# Reading a minibinder's interface with a cyclophilin-like domain

The target is an archaeal cyclophilin TM1367-like domain-containing protein: MAQRNADKRSTGRRRRLEERTTAATDGGKPFSVSKILCKARVGSGGEATLGLFRHMAPLTVNAIVRALPLESRANVQPKTMVCLFTTVRVGVEKPRVKFARGDLAFLPSGALICIFAREVESDKPLNPLGRVEEGEEVFDRVRSGDVIRLALVP

The starting design is an 89-residue minibinder: SKKIELYIEFIEELLDARKKAKNIKEFKREAQKIFEEYKKKIKFDKKEAQFVLAEVLEDVEDINVHLDMYEVLAEFLIQVEKERARENQ

Backbone model:
């Protein structure tokens, strides 16, 4: 039951600004306007929610979003990462080499989305994309050859 | 089957080339030669190639080997798809 107080013009504007500011800073989460939610469904069962953050690599994130929905058979390095081949073609963008469990990154040269299961350091620059928001453990059960479908959250 | 054995040979040759190469440029040059050889022997299927890649790399611990192998296979599969699009007109 969401009943709001009558909207005064100054109250409504301040509330909207505070909501945007709070979403940007509260809980350490990125601005909601820059975060895009994507559902990952594993064909053998389970799903996860991924957060793609435009500010990390805006051209890369936008290109991935334009390619959604996408389907790929996973290539898995056990206990390290799940990788998804895509057709997305972009260059290196704001690259990093260090990633943690739950991070997502893109390898431009292989057109891969990588989802990390542990801390890693790559000698190749990867475009950071975001992180797993919910259901991270699903990726621990993914085996190579599993079909994973990525789609925007409606 | 003979096709699966050829895929294993192909991927293992790529892996050996990666282990021997001094840098990514040398690896890609040798990988291209290997791909040209096996393209004559295998009608490449994306799903089959990626599956065999995952099986051969299962025990490889170096993430950078995985990433380099994924990179060259992705490049080769794109080339195969382009060639088939031209031939199937």
């Amino acid at each position: 039951m969401a009943q709001r107080n009558a909207d005064k013009r100054s109250t409504g504007r301040r509330r909207r600004l505070e909501e945007r500011t709070t979403a940007a800073t509260d809980g350490g989460k990125p601005f909601s306007v820059s975060k895009i939610l994507c559902k990952a469904r594993v064909g053998s069962g389970g799903e996860a929610t991924l957060g793609l953050f435009r500010h990390m690599a805006p051209l890369t994130v936008n290109a991935i979003v334009r390619a959604l929905p996408l389907e790929s058979r996973a290539n898995v390095q056990p206990k390290t990462m799940v990788c998804l081949f895509t057709t997305v073609r972009v260059g290196v963008e704001k690259p990093r080499v260090k990633f943690a469990r739950g991070d997502l990154a893109f390898l431009p040269s292989g057109a891969l989305i990588c989802i990390f299961a542990r801390e890693v350091e790559s000698d190749k620059p990867l475009n950071p994309l975001g992180r797993v928001e919910e259901g991270e453990e699903v990726f621990d059960r993914v085996r190579s050859g599993d079909v994973i479908r990525l789609a925007l959250v409606p | 089957s003979k096709k699966i054995e050829l895929y294993i040979e192909f991927i293992e040759e790529l892996l050996d080339a990666r282990k021997k190469a001094k840098n990514i440029k040398e690896f890609k040059r040798e990988a291209q030669k290997i791909f040209e050889e096996y393209k004559k022997k295998i009608k490449f299927d994306k799903k089959e190639a990626q599956f065999v890649l995952a099986e051969v790399l299962e025990d490889v611990e170096d993430i950078n080997v995985h990433l380099d192998m994924y990179e060259v296979l992705a490049e080769f599969l794109i080339q195969v798809e382009k060639e088939r699009a031209r031939e199937n007109q």

The binder lays its third and fourth helices, and the loop between them, across the target's strands. There the target offers nonpolar M81, C83, F85 and L112 alongside polar N75 and Q77, while a neighboring loop presents S122, D123 and K124. Every structure and binding effect described here is a computational prediction, not a measurement.

## E to Y at position 61, D to Y at position 68

The binder's E61 makes a backbone hydrogen bond with the target's Q77, and its D68 forms a salt bridge with the target's K124. The double variant is predicted to lose affinity.

Y61 keeps the backbone bond, while Y68 only packs against K124. The lost charge pair is a plausible cause, though either mutation could contribute.

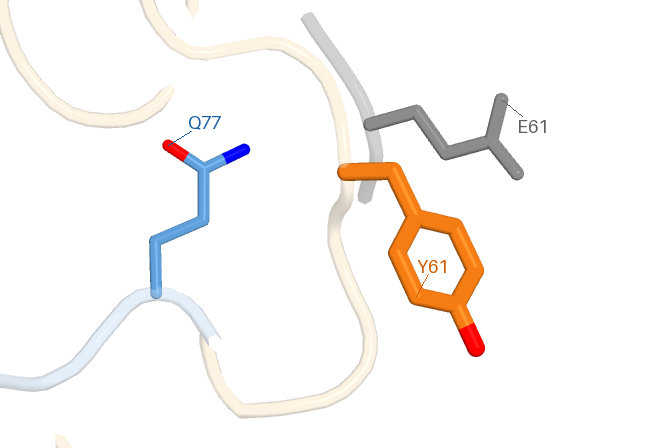
Binder position 61 changes from E (gray) to Y (orange) beside the target's Q77 (blue). Dashes in these pictures mark polar contacts in a single prediction; the description keeps to bonds found in a majority of the models.

## Q to N at position 50, Y to I at position 70

Q50 has a backbone hydrogen bond with the target's N75 and rests on F85. Y70 covers the target's N75, C83, F85 and L112. In the prediction, this pair underperforms the best design so far, still the starting one.

N50 bonds to N75 but leaves F85, and I70 gains Q77 but leaves C83. Both side chains are shorter, so the strands are probably less well covered.

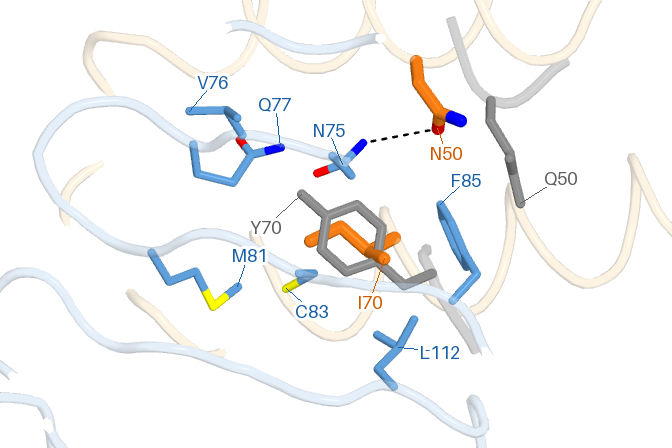
Y to I at 70 and Q to N at 50, with the target's N75, C83, F85 and L112.

## Y to E at position 70

Here Y70, with its four target partners, changes alone. The predicted affinity conferred by glutamate trails far behind that of the best design so far.

No reliable bound arrangement emerges. Burying a charge against a mostly nonpolar patch, while removing the ring, is likely to be costly.

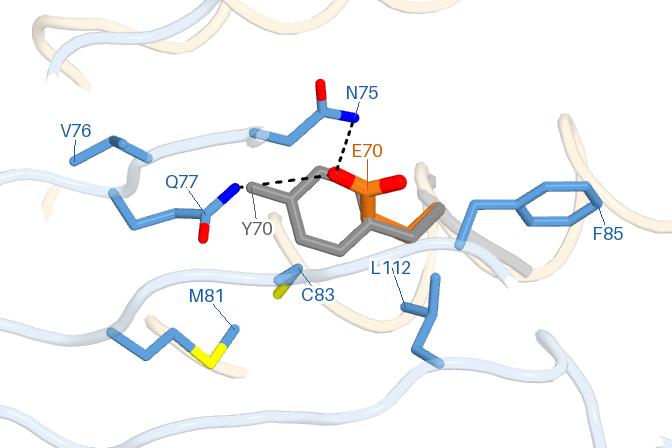
Y to E at 70, near the target's C83, F85 and L112.

## E to D at position 61

E61 sits in the binder's loop, with its backbone bond to the target's Q77. It seems from the model that the aspartate variant binds about as strongly as the best design so far.

The bond survives, and side-chain length appears to matter little. The starting design stays.

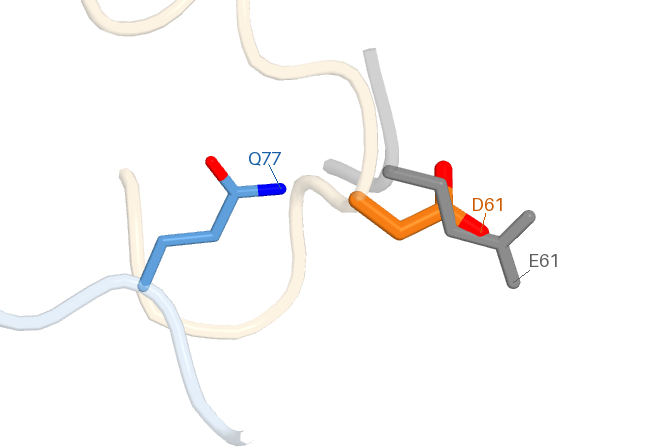
E to D at 61, beside the target's Q77.

## E to Y at position 58, L to R at position 67

E58 grazes the target's P78, while L67 lies against its M81, L107 and K124. Once both mutations are in, predicted affinity is much lower.

The model cannot place this binder with confidence. Arginine would bring a positive charge beside K124 and two nonpolar residues, a likely clash, although its effect is not isolated.

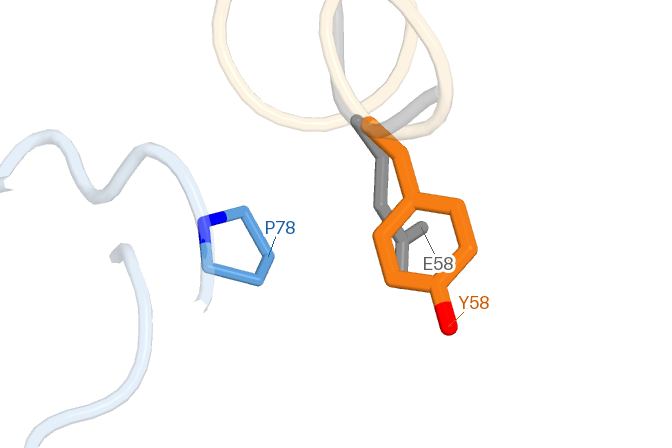
E to Y at 58 near the target's P78, with the variant laid onto the earlier design's pose.

## A to S at position 54, I to Y at position 63

A54 only brushes the target's N75 and S144, and I63 nestles against its T80, M81 and V120. This variant is predicted to lose a great deal of affinity.

S54 packs on N75, and Y63 keeps the old partners while adding a hydrogen bond to the backbone of E121. These contacts do not explain the drop, though the ring may be too bulky.

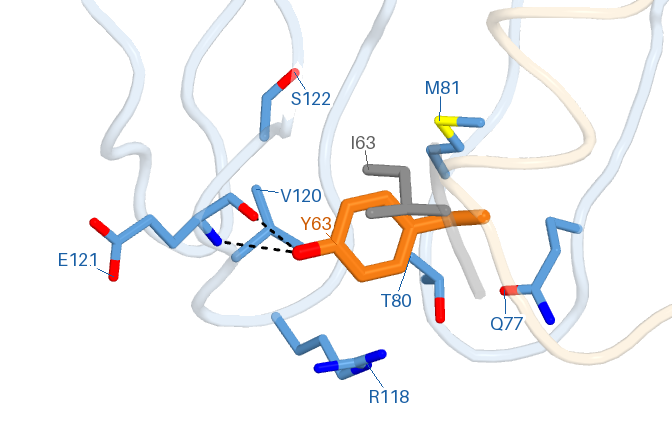
I to Y at 63, among the target's T80, M81, V120 and E121.

## F to L at position 51

F51, on the third helix, has no consistent contact with the target. Leucine is computed to outperform the best design so far, and is carried forward.

L51 just reaches the target's S144 and G145, too little to explain the gain. The smaller side chain may let the helix settle more comfortably.

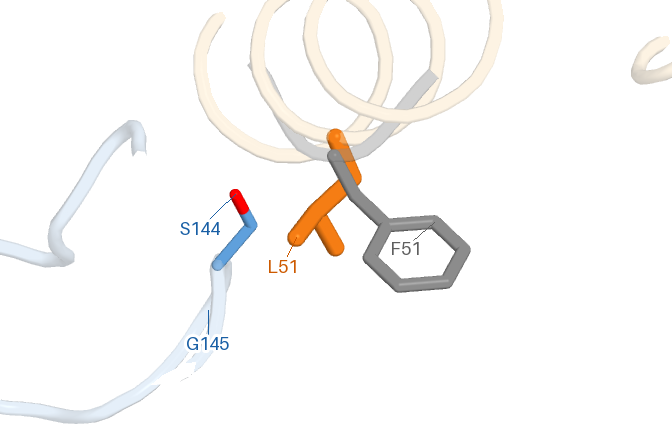
F to L at 51, near the target's S144 and G145.

## A to I at position 54

A54, skimming the target's N75 and S144, now changes alone. The predicted affinity with isoleucine trails that of the best design so far.

I54 packs against N75, F85 and S144, but the binder's Q50 loses its backbone bond to N75. The added bulk may nudge the helix out of place.

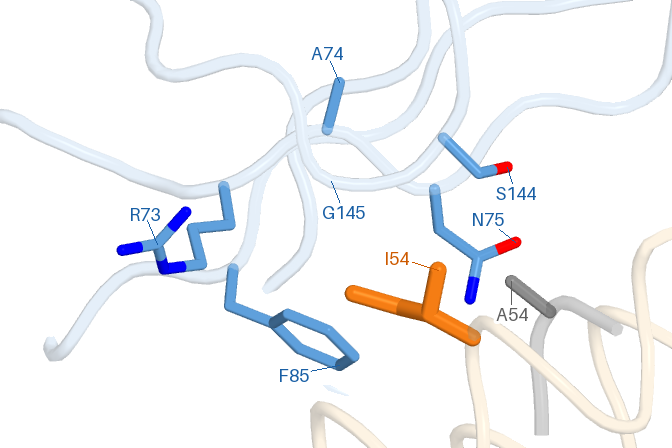
A to I at 54, facing the target's N75, F85 and S144.

## I to V at position 63

I63 starts out against the target's T80, M81 and V120. The valine variant appears, in the model, to bind about as strongly as the best design so far.

All three contacts remain, so a smaller branched side chain seems sufficient. Isoleucine is retained.

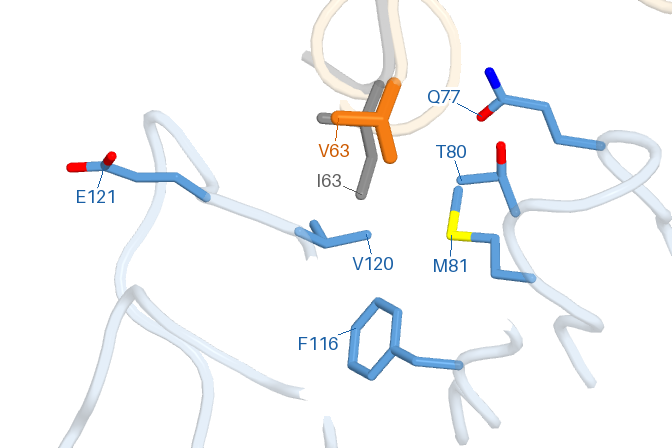
I to V at 63, with the target's T80, M81 and V120.

## Y to S at position 70

The ring of Y70 spans the target's N75, C83, F85 and L112. With serine in its place, predicted affinity is lower.

S70 reaches only F85. It keeps a hydroxyl group, but is presumably too short to cover the patch.

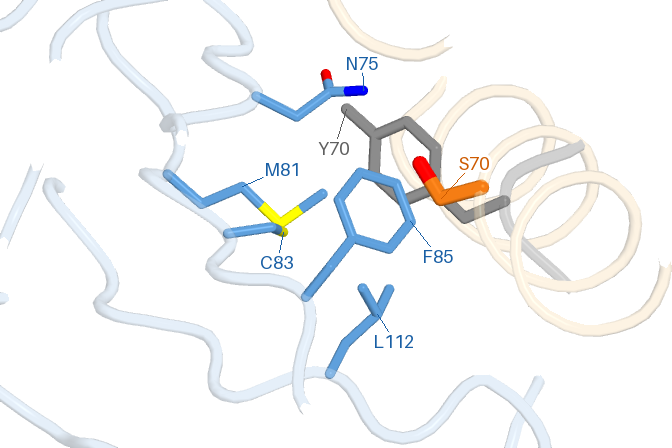
Y to S at 70, over the target's N75, C83, F85 and L112.

## N to H at position 64

N64 leans on the target's S122 and D123, with hydrogen bonds to both the backbone and side chain of D123. The histidine variant is predicted to keep its affinity.

H64 preserves the packing and one bond to D123, suggesting some latitude among polar residues. Asparagine stays.

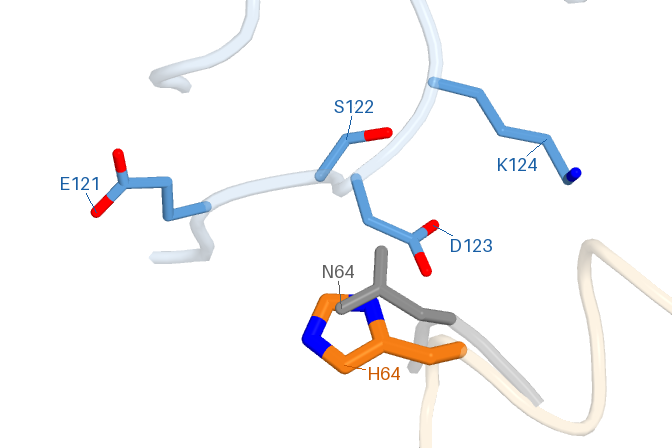
N to H at 64, beside the target's S122 and D123.

## Y to I at position 70

This mutation returns without a partner, replacing the ring that touches the target's N75, C83, F85 and L112. It is computed to underperform the best design so far.

I70 holds F85 and L112 but misses the other two. Being nonpolar is apparently not enough without tyrosine's reach.

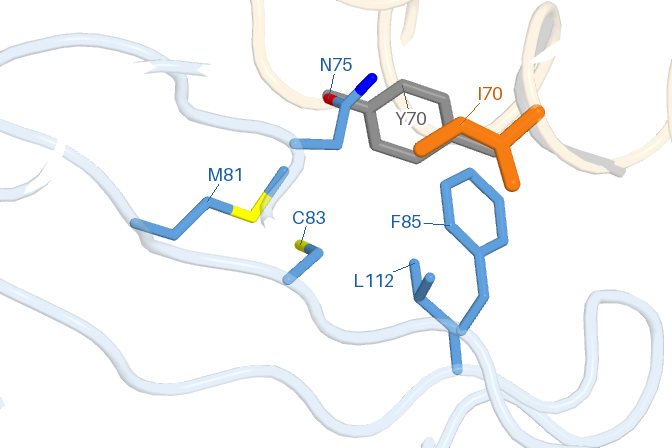
Y to I at 70, with the target's N75, C83, F85 and L112.

## H to T at position 66, L to H at position 67

H66 rests on the target's Q77, and L67 on its M81, L107 and K124. The modelled affinity of this pair falls far short of the best design so far.

T66 hydrogen bonds to Q77 and touches M81, while H67 keeps leucine's partners and adds L126. The contacts offer no clear explanation, but a polar ring may suit these mostly nonpolar surroundings poorly.

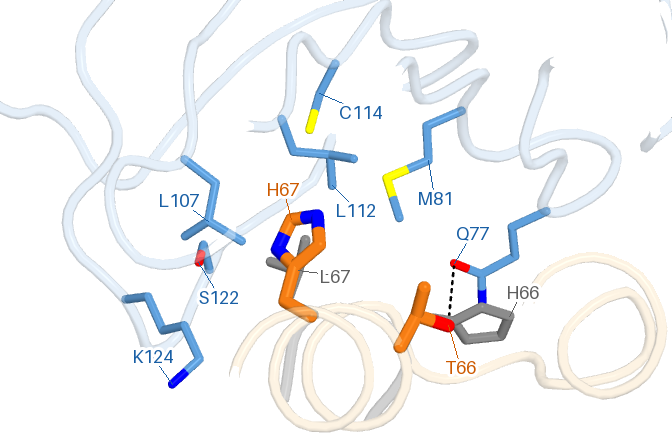
L to H at 67 and H to T at 66, near the target's Q77, M81, L107 and K124.

## Q to R at position 50

Q50 makes its backbone bond with the target's N75 and lies on F85. The model suggests that the arginine variant binds more strongly than the best design so far, so it joins L51.

R50 has the same partners, leaving the reason uncertain. Its long chain and positive charge could sit well against the aromatic face of F85.

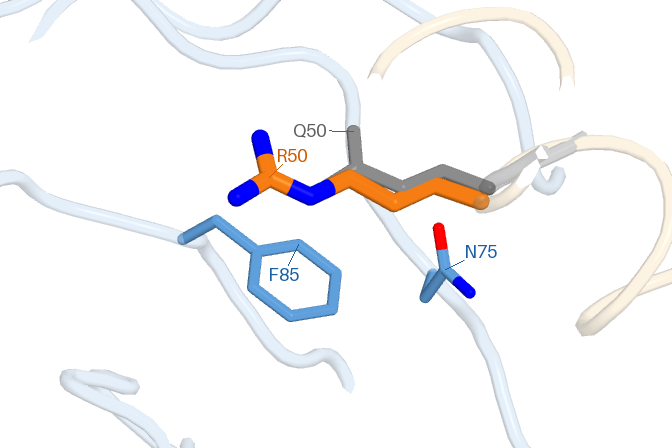
Q to R at 50, with the target's N75 and F85.

## R to F at position 50, L to N at position 67

R50 engages the target's N75 and F85, and L67 now touches M81 and K124. Once these mutations are made, predicted affinity is far lower.

No dependable pose is found. Either change could be responsible, but this is another polar replacement for L67 that accompanies a large drop.

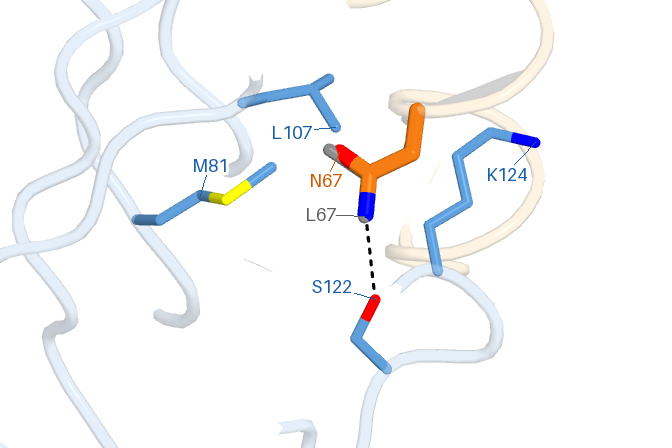
L to N at 67, near the target's M81, L107 and K124.

## H to Q at position 66, I to E at position 78

H66 sits against the target's Q77, and I78 makes only glancing contact with the target's R89. This variant is predicted to gain affinity, and both mutations are kept.

Q66 stays on Q77, while E78 has no regular partner. The binder's L51 and L57 now pack on the target's S144 and Q77 respectively, and E61 moves its backbone bond from Q77 to R118. A snugger overall fit may be the reason, but neither mutation can be credited alone.

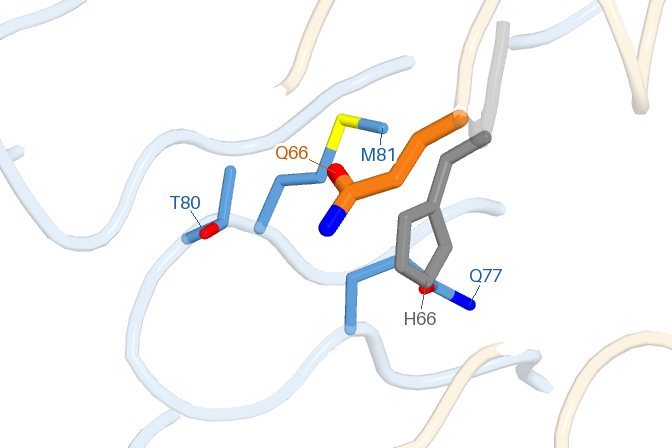
H to Q at 66, beside the target's Q77, T80 and M81.

## E to I at position 58, Y to A at position 70

E58 lies at the fringe of the target's P78. Y70 now hydrogen bonds to the target's N75 and Q77, besides covering C83, F85 and L112. In the prediction, this pair badly underperforms the best design so far.

I58 remains marginal, and A70 keeps only F85 and L112. Given the single mutations at 70, losing the ring and its hydrogen bonds is the likelier cause.

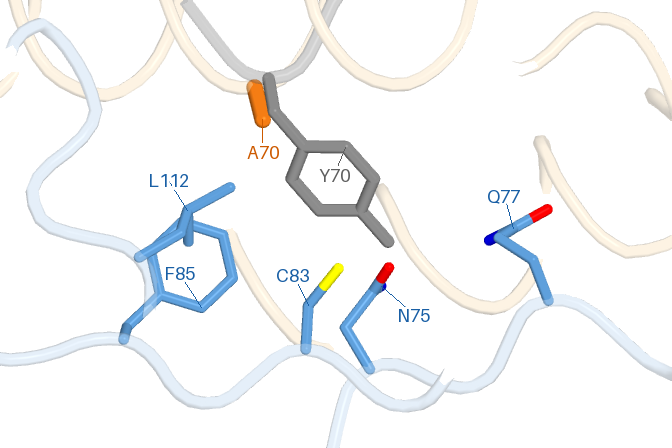
Y to A at 70, with the target's N75, Q77, C83, F85 and L112.

## R to Q at position 50

This restores the starting residue where R50 meets the target's N75 and F85. The predicted affinity with glutamine trails the best design so far by a wide margin.

Q50 still touches F85, but the backbone bond to N75 disappears, as do the contacts of the binder's L51 and L57. In this setting, arginine seems to help seat the third helix.

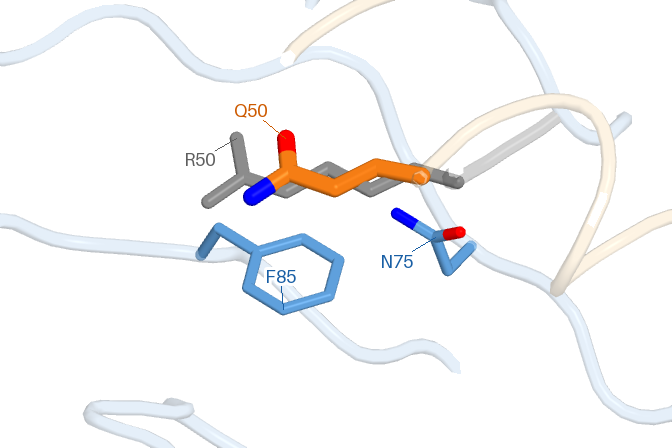
R to Q at 50, facing the target's N75 and F85.

## The final design

The overall best carries Q to R at position 50, F to L at 51, H to Q at 66 and I to E at 78: SKKIELYIEFIEELLDARKKAKNIKEFKREAQKIFEEYKKKIKFDKKEARLVLAEVLEDVEDINVQLDMYEVLAEFLEQVEKERARENQ

It is predicted to bind far better than the start, with a confidently modelled interface.

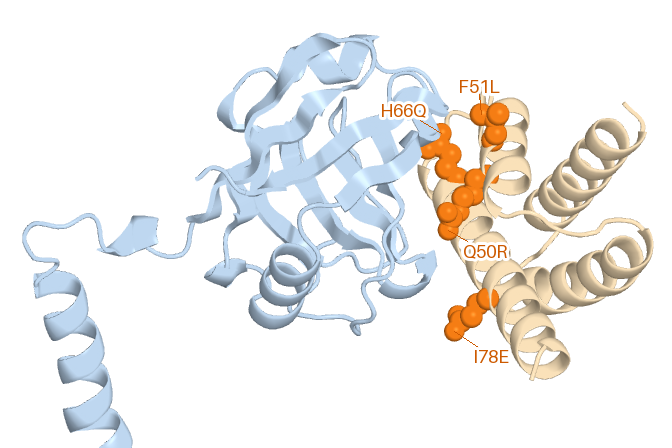
The final complex, with the target pale blue, the binder pale orange and the changed side chains as orange spheres.

## What this target wants

The predictions favor tyrosine at binder position 70, where one ring covers the target's C83, F85 and L112 and its hydroxyl can reach N75 and Q77. Every smaller or charged substitute tried fares worse. They also favor arginine at 50 against F85, leucine at 51 near S144 and a small alanine at 54. Glutamine at 66 and glutamate at 78 are supported only as a pair.

Around the target's M81, the predictions favor isoleucine or valine at binder position 63 and leucine at 67. The target's D123 accepts asparagine or histidine from position 64, its K124 pairs with the binder's acidic D68 and E71, and loop position 61 tolerates either acid.

Extra bulk at 54 is best avoided. So, on the weaker evidence of paired mutations, are a large ring at 63, polar or charged residues at 67 and loss of the charge at 68.